User: What surface does this antibody Fv cover on its target, the Mu-like prophage FluMu N-terminal domain-containing protein from Sphingomonas?

Target: MKIITLAAPTVVNSNPHIRTGGELRYPSEGPLTVSDDEAKRLKDNNLLDGDPENVPDANPNADLVGLKPAELKVIALKEGAPLNDATKADDMIAAIVAHRSKEA

Starting binder: VH: EVQLVESGGDLVKPGGSLKLSCAASGFSFRYWWMSWVRQTPDKRLEWVATIGPDDDDTYYPDTVKGRFTISRDNAKNTLYLQMSSLKSEDTAMYYCTRDLITYNDPLRLFNYWGQGTSVTVSS VL: NIMMTQSPSSLAVSAGEKVTMNCKSSQSLLDSDYYVNYLAWYQQKPGQSPKLLIYWASTRYSGVPDRFTGSGSGTDFTLTISSVQTEDLAVYYCHQYYDGALHTFGGGTKLEIK

Predicted structure:
Amino acid sequence: MKIITLAAPTVVNSNPHIRTGGELRYPSEGPLTVSDDEAKRLKDNNLLDGDPENVPDANPNADLVGLKPAELKVIALKEGAPLNDATKADDMIAAIVAHRSKEA
Amino acid sequence: EVQLVESGGDLVKPGGSLKLSCAASGFSFRYWWMSWVRQTPDKRLEWVATIGPDDDDTYYPDTVKGRFTISRDNAKNTLYLQMSSLKSEDTAMYYCTRDLITYNDPLRLFNYWGQGTSVTVSS
Amino acid sequence: NIMMTQSPSSLAVSAGEKVTMNCKSSQSLLDSDYYVNYLAWYQQKPGQSPKLLIYWASTRYSGVPDRFTGSGSGTDFTLTISSVQTEDLAVYYCHQYYDGALHTFGGGTKLEIK
Repeated sequence: MKIITLAAPTVVNSNPHIRTGGELRYPSEGPLTVSDDEAKRLKDNNLLDGDPENVPDANPNADLVGLKPAELKVIALKEGAPLNDATKADDMIAAIVAHRSKEA
Repeated sequence: EVQLVESGGDLVKPGGSLKLSCAASGFSFRYWWMSWVRQTPDKRLEWVATIGPDDDDTYYPDTVKGRFTISRDNAKNTLYLQMSSLKSEDTAMYYCTRDLITYNDPLRLFNYWGQGTSVTVSS
Repeated sequence: NIMMTQSPSSLAVSAGEKVTMNCKSSQSLLDSDYYVNYLAWYQQKPGQSPKLLIYWASTRYSGVPDRFTGSGSGTDFTLTISSVQTEDLAVYYCHQYYDGALHTFGGGTKLEIK
């Protein structure tokens, strides 16, 4: 992942979890996080104000965003995360995040 | 390389005023969120002000609201803190920070800090 | 207002020992949209400004050694140093940024090397 600042309004693909070609973004919005490939595309087209900066990790729980209870149950079983009678997606996700956040 | 250099710290009497400066270099200052964070003599850290890329987008804790004003000059790559009605509890090392606040990700961090400038409010 | 409480206030250990320090928030720091905890850890060595170590409770910032591990979720968080080195002498602060425009720090944990 890279942090970038735009030099001019342009279309940026800044959300890898949404299947879109990107959204129009403005320099006044401030810095954005983008993939390494998108940062290179923007830099090669002279659309950045300054060089991209490294950010070492994406959201570690991005795989959980938008998942339904059935999908979350599969992840919990594979990872050994106890669901504690959770039936709603948000409660299942909180249980999985708590399990992932334990010291290994 | 990102650099933040604070200046303007001094000894002032209670009720006095002081203006701090932070010279920024090595990044696109005009589009970054910036903050002031102070460290009191007992080593506690306290956030005191935040400013967005737009001058109107300012935030303060209740402890300094109405007494401190954060501002920026994007032509000079300089952040300011105007302090007035100073109290002994405002005695601290004042750090300038570059804030990582991105529109598309939940990042709200103080990722670069200056070396600080010392403010002492004493009779 | 979100209150942050750190414990212990200080500790002393020998080089090579494992160190654990705790941070508690008065409310959950877990985001309901992105499912990250809005908690960071900073290291301040003597005579230096603070440096970012950990964000999202458990993600190391760039250049931070593997011996630093953040853990926990919701209201209870832990910073662990698996094998303390002499250069780890510092005060460690937790920081909540849950309400994007408001920031609070814990009181700090001072780590000394015997």

Advisor: VH covers strands and loops around target I3, P31 and T33 and reaches the acidic D49 and E53. VL covers the target's D57 to N61 loop and its last helix. Numbering is sequential along each chain, and binder residues carry a VH or VL label. All structures and binding outcomes here are predictions, not experimental findings.

User: What is your verdict on VH S28N, VH Y31K and VL Y35L together: a help, a hindrance or neither?

Advisor: A predicted hindrance. Originally, VH S28 hydrogen-bonds to target D49, VH Y31 rests against target T5, P27 and S28, and VL Y35 touches target V65 and I93 while bonding to D90. This candidate has no reliable modelled placement, so contacts cannot explain the loss. The starting design remains the parent, the best so far on which each candidate is built.

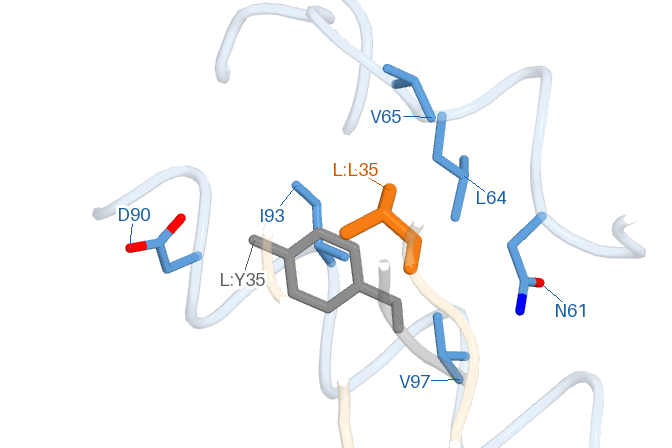
VL Y35L near target V65, D90 and I93, with the old side chain gray, the new one orange and target residues blue. Each close-up shows one of several predicted models, with close polar atoms joined by dashes; the text goes by what most predictions agree on, which may be fewer bonds.

User: After VH D54K, does the binder attach better?

Advisor: Yes, it is predicted to attach better. The aspartate in CDR-H2 has no stable partner, whereas lysine reaches target S28. Target E29 is next in the chain, so a positive charge may suit this patch better than a negative one. This candidate becomes the parent.

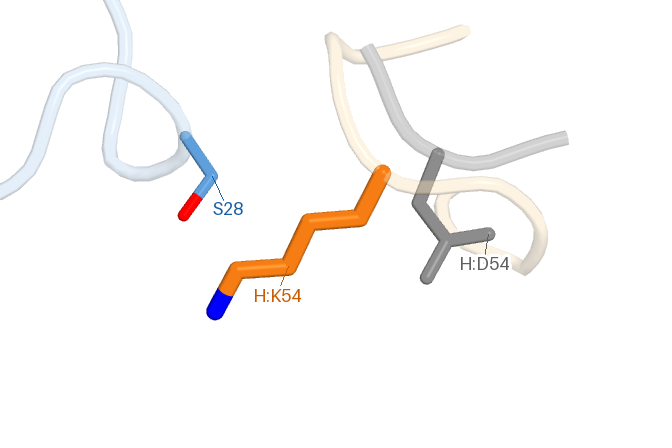
VH D54K beside target S28.

User: With VH Y31T and VL Y34F, how would it fare?

Advisor: Likely better than the parent, so both are carried forward. The smaller VH T31 keeps target T5 but gives up P27, S28 and D49. VL F34 still bonds to target N59 through its backbone, which needs no tyrosine hydroxyl. The contacts do not explain the gain, and neither replacement can take sole credit.

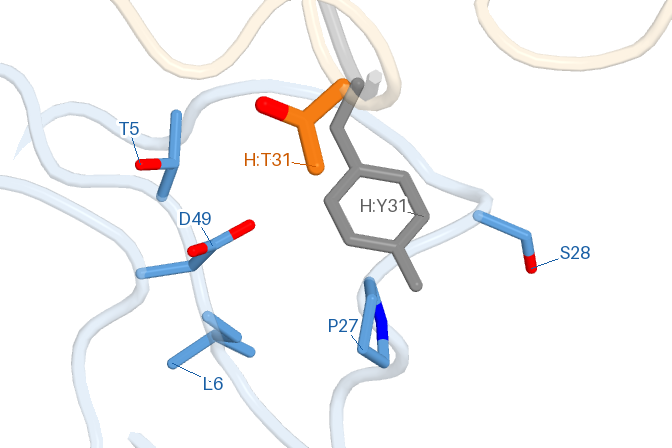
VH Y31T near target T5, P27, S28 and D49.

User: Do VH P53G, VH Y103F and VL A101L strengthen its hold?

Advisor: No, computed binding stays roughly where it is. Without the proline ring, VH G53 only grazes target S28. VH F103 meets target E29, where tyrosine has no lasting contact, and VL position 101 stays unengaged. The parent stands.

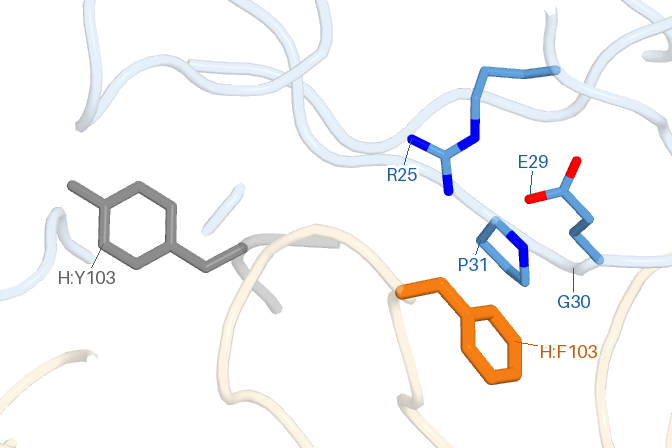
VH Y103F near target R25, E29 and P31, with the old binder overlaid on the new pose.

User: Does the candidate with VH P53Y and VL W56E hold on more tightly?

Advisor: Seemingly not; its predicted grip loosens sharply, and it is dropped. In the parent, VH P53 touches target S28 and VL W56 lies across target A58, N59 and P60. The new arrangement is too uncertain to read. Trading a broad ring for a negative charge near target D57 could be costly, as could the added bulk in VH.

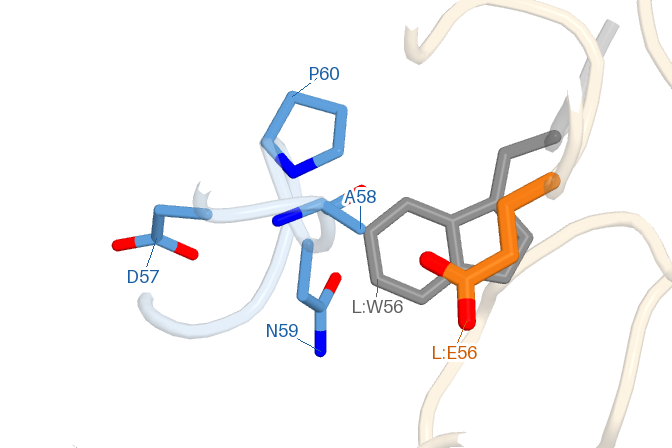
VL W56E beside target D57, A58, N59 and P60.

User: Are VL Y35H and VL S62Y likely to make it stickier?

Advisor: No, likely less sticky, so neither is kept. VL H35 retains its backbone bond to target N61 and its contacts with target L64, V65 and I93, but loses the bond to D90. VL Y62 gains contact with target N54 and P56. A smaller, more polar ring may suit the hydrophobic patch poorly, though its effect is not isolated.

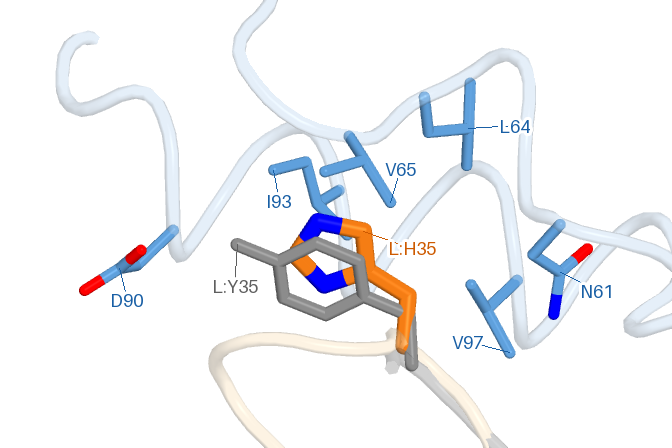
VL Y35H among target L64, V65, D90 and I93.

User: Are VH P53G, VH Y103F and VL R60Q a help, a hindrance or neither?

Advisor: Neither, really, in the predictions. VH G53 eases away from target S28, and VH F103 only brushes target R25, E29 and P31. VL position 60 skims target P56 with either side chain. Such marginal contacts may count for little, and the parent is unchanged.

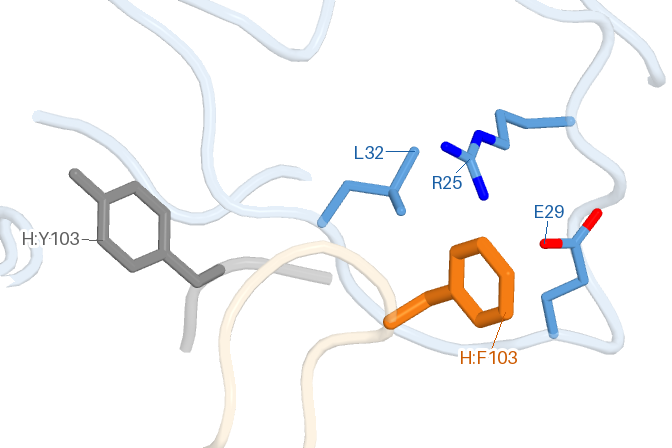
VH Y103F near target R25, E29 and L32, with the old binder overlaid on the new pose.

User: Does it attach better after VL N37Q?

Advisor: No, it is expected to attach about as before. Asparagine hardly reaches target V97 and S101, while the longer glutamine rests on the first and hydrogen-bonds to the second. The new bond may merely replace one to water. The parent keeps asparagine.

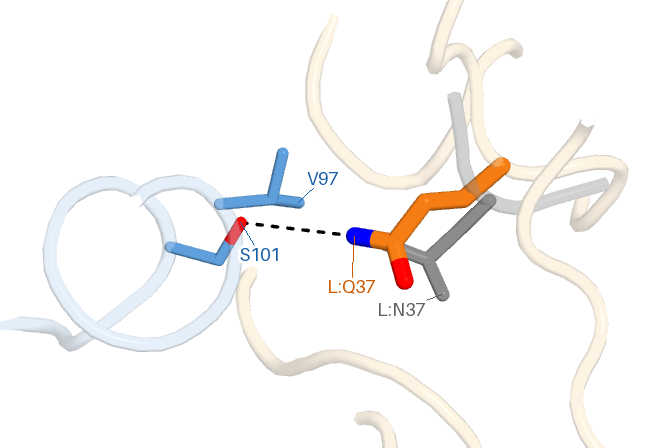
VL N37Q beside target V97 and S101.

User: How would a candidate with VH P53G, VH D99F and VL Y97F fare?

Advisor: Likely better, and it becomes the parent. VH G53 again loosens its contact with target S28, and the other two positions have no stable target contact before or after. Elsewhere, VH N104 gains a hydrogen bond to target T33 and VH P106 meets target N59. This suggests an indirect adjustment of CDR-H3, which cannot be assigned to one replacement.

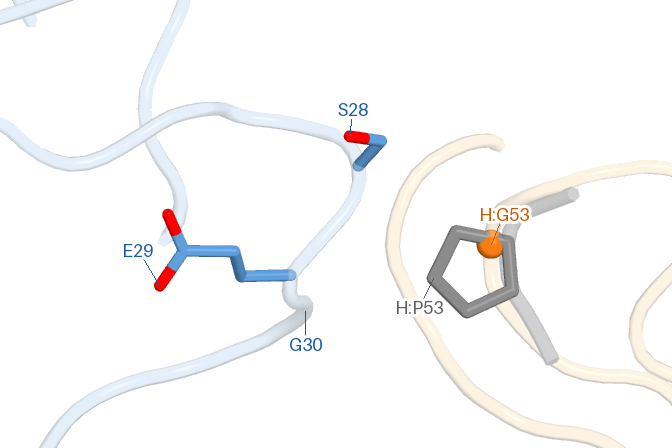
VH P53G near target S28, E29 and G30.

User: Do VH Y103F and VL G100F strengthen binding?

Advisor: Yes, predicted binding strengthens, and both join the parent. Yet VH F103 loses the tyrosine's contacts with target R25 and L32, and VL position 100 engages the target in neither form. VH W32 gains target E53, while VH N104 loses a bond to target T33. These contacts leave the improvement unexplained.

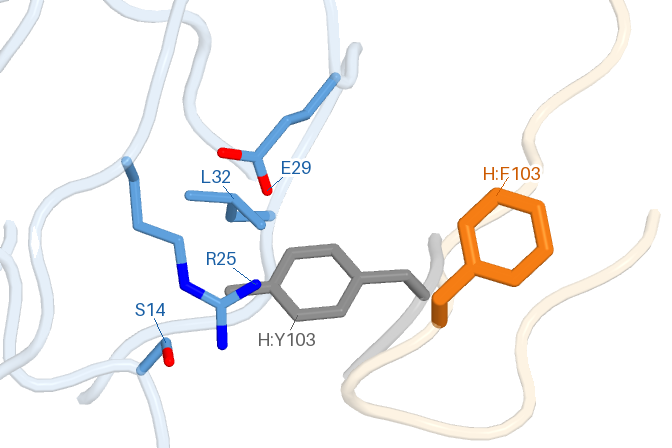
VH Y103F near target S14, R25, E29 and L32.

User: Does it hold on more tightly with VH D105K and VL Y35H?

Advisor: Seemingly not; the modelled grip is far looser, so the parent stays. VH K105 loses the aspartate's contact with target T33, and other VH packing against target D49, E53 and N59 falls away. VL H35 keeps the tyrosine's contacts. This parent already lacks the bond to target D90, so losing that bond cannot explain both histidine results.

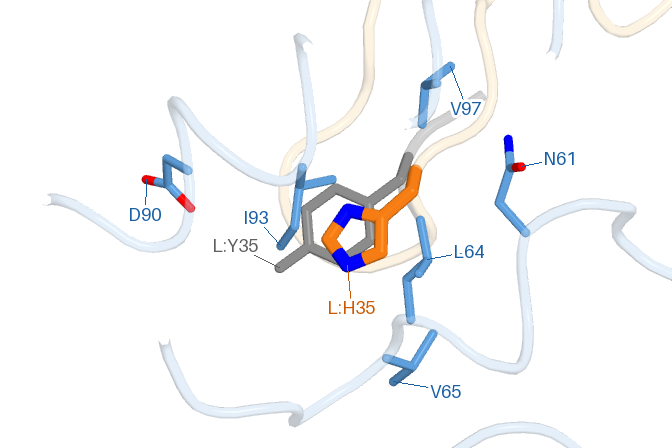
VL Y35H near target N61, L64, V65 and I93.

User: Is VL S58P likely to make it stickier?

Advisor: No, likely unchanged. Proline sits against target S101, which serine only grazes, but a nonpolar ring may gain little from so small and polar a partner. The replacement is not kept.

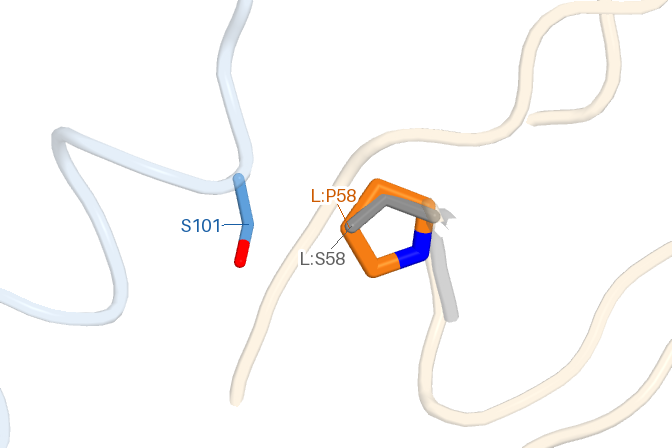
VL S58P beside target S101.

User: What is your verdict on VH T102I with VH D105G?

Advisor: A predicted hindrance, so both are set aside. VH position 102 shifts from target P31 and L32 to I3, L32 and T33, while VH G105 gives up target T33. VH N104 also loses its bond to the backbone of target S14. Glycine may slacken CDR-H3, or isoleucine may displace it.

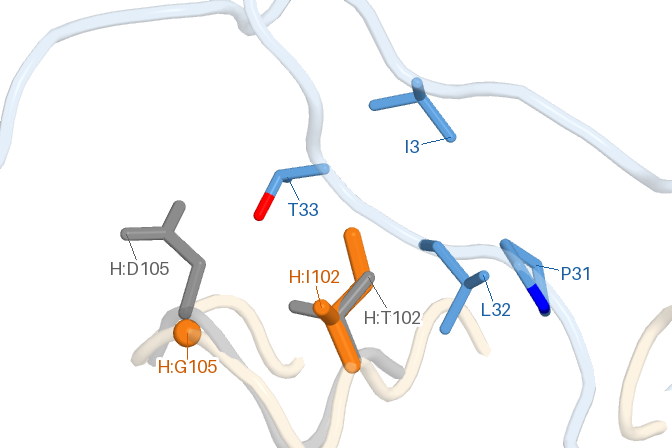
VH T102I and VH D105G near target I3, P31, L32 and T33.

User: After VH L107M and VL Y55F, does it attach better?

Advisor: Yes, it is computed to attach better, and both are carried forward. VH position 107 moves from target I3 to V55 and P56. In the framework, VL F55 gives up the hydrogen bond to the backbone of target D57 but lies against both P56 and D57. VH L100 and VH L109 also gather on target P56, so the pair plausibly builds a nonpolar cluster around that proline.

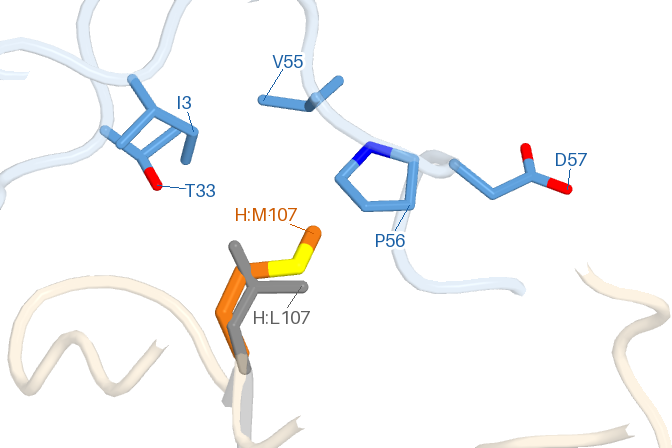
VH L107M near target I3, V55 and P56.

User: Were it to carry VH L109V and VL D33Y, how would it fare?

Advisor: Likely far worse than the parent, which stays. The shorter VH V109 no longer reaches target P56, and VH L100 loses it too. VL position 33 scarcely meets target V65 either way. Disruption of the cluster is a reasonable inference, though the VL replacement may contribute.

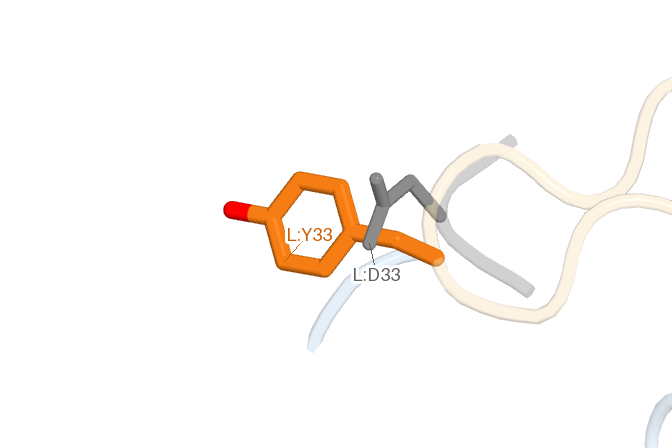
VL D33Y, with no target residue close enough to be drawn.

User: Do VH R30F, VH R98N and VL F34N strengthen its hold?

Advisor: No, predicted binding gets much weaker, and none is kept. VH F30 touches target T5 and D49 but lacks arginine's salt bridge to D49 and its bond to the backbone of target A7. VH N98 loses the salt bridge to target E53, and VH S28 releases target D49. VL N34 keeps its backbone bond to target N59. The lost charge pairs are a likely, though unisolated, cause.

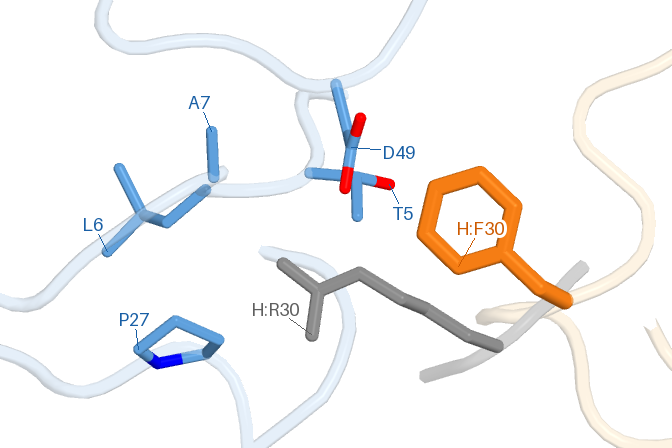
VH R30F near target T5, A7 and D49.

User: Which design is best overall?

Advisor: The current parent, predicted to bind far better than the start, with a confidently modelled interface. It carries Y31T, P53G, D54K, D99F, Y103F and L107M in VH, and Y34F, Y55F, Y97F and G100F in VL.

Final binder: VH: EVQLVESGGDLVKPGGSLKLSCAASGFSFRTWWMSWVRQTPDKRLEWVATIGGKDDDTYYPDTVKGRFTISRDNAKNTLYLQMSSLKSEDTAMYYCTRFLITFNDPMRLFNYWGQGTSVTVSS VL: NIMMTQSPSSLAVSAGEKVTMNCKSSQSLLDSDFYVNYLAWYQQKPGQSPKLLIFWASTRYSGVPDRFTGSGSGTDFTLTISSVQTEDLAVYYCHQFYDFALHTFGGGTKLEIK

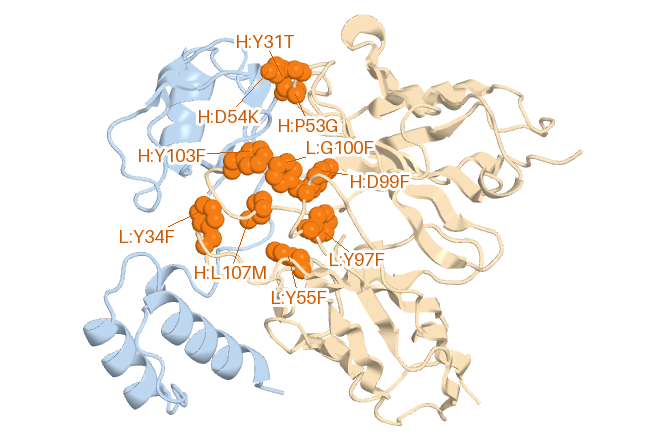
The whole final complex, with the target pale blue, the binder pale orange and side chains that differ from the start as orange spheres.

User: What does this target want from a binder?

Advisor: The predictions favor positive side chains near its acidic patches: VH R30 for target D49, VH R98 for target E53, and VH K54, the only gain traced to a single replacement. They favor nonpolar side chains around target P56, supplied by VH L100, VH M107, VH L109 and VL F55. Large aromatics appear to suit the rest, with VL W56 across target D57 to P60 and VL Y35 against target L64, V65 and I93.

With the caution that these replacements come in groups, the predictions argue against removing those arginines, shortening VH L109, replacing VL Y35 or VL W56 with smaller side chains, or disturbing VH T102 and VH D105 along target P31 to T33. An extra contact at the rim does not by itself promise better predicted binding.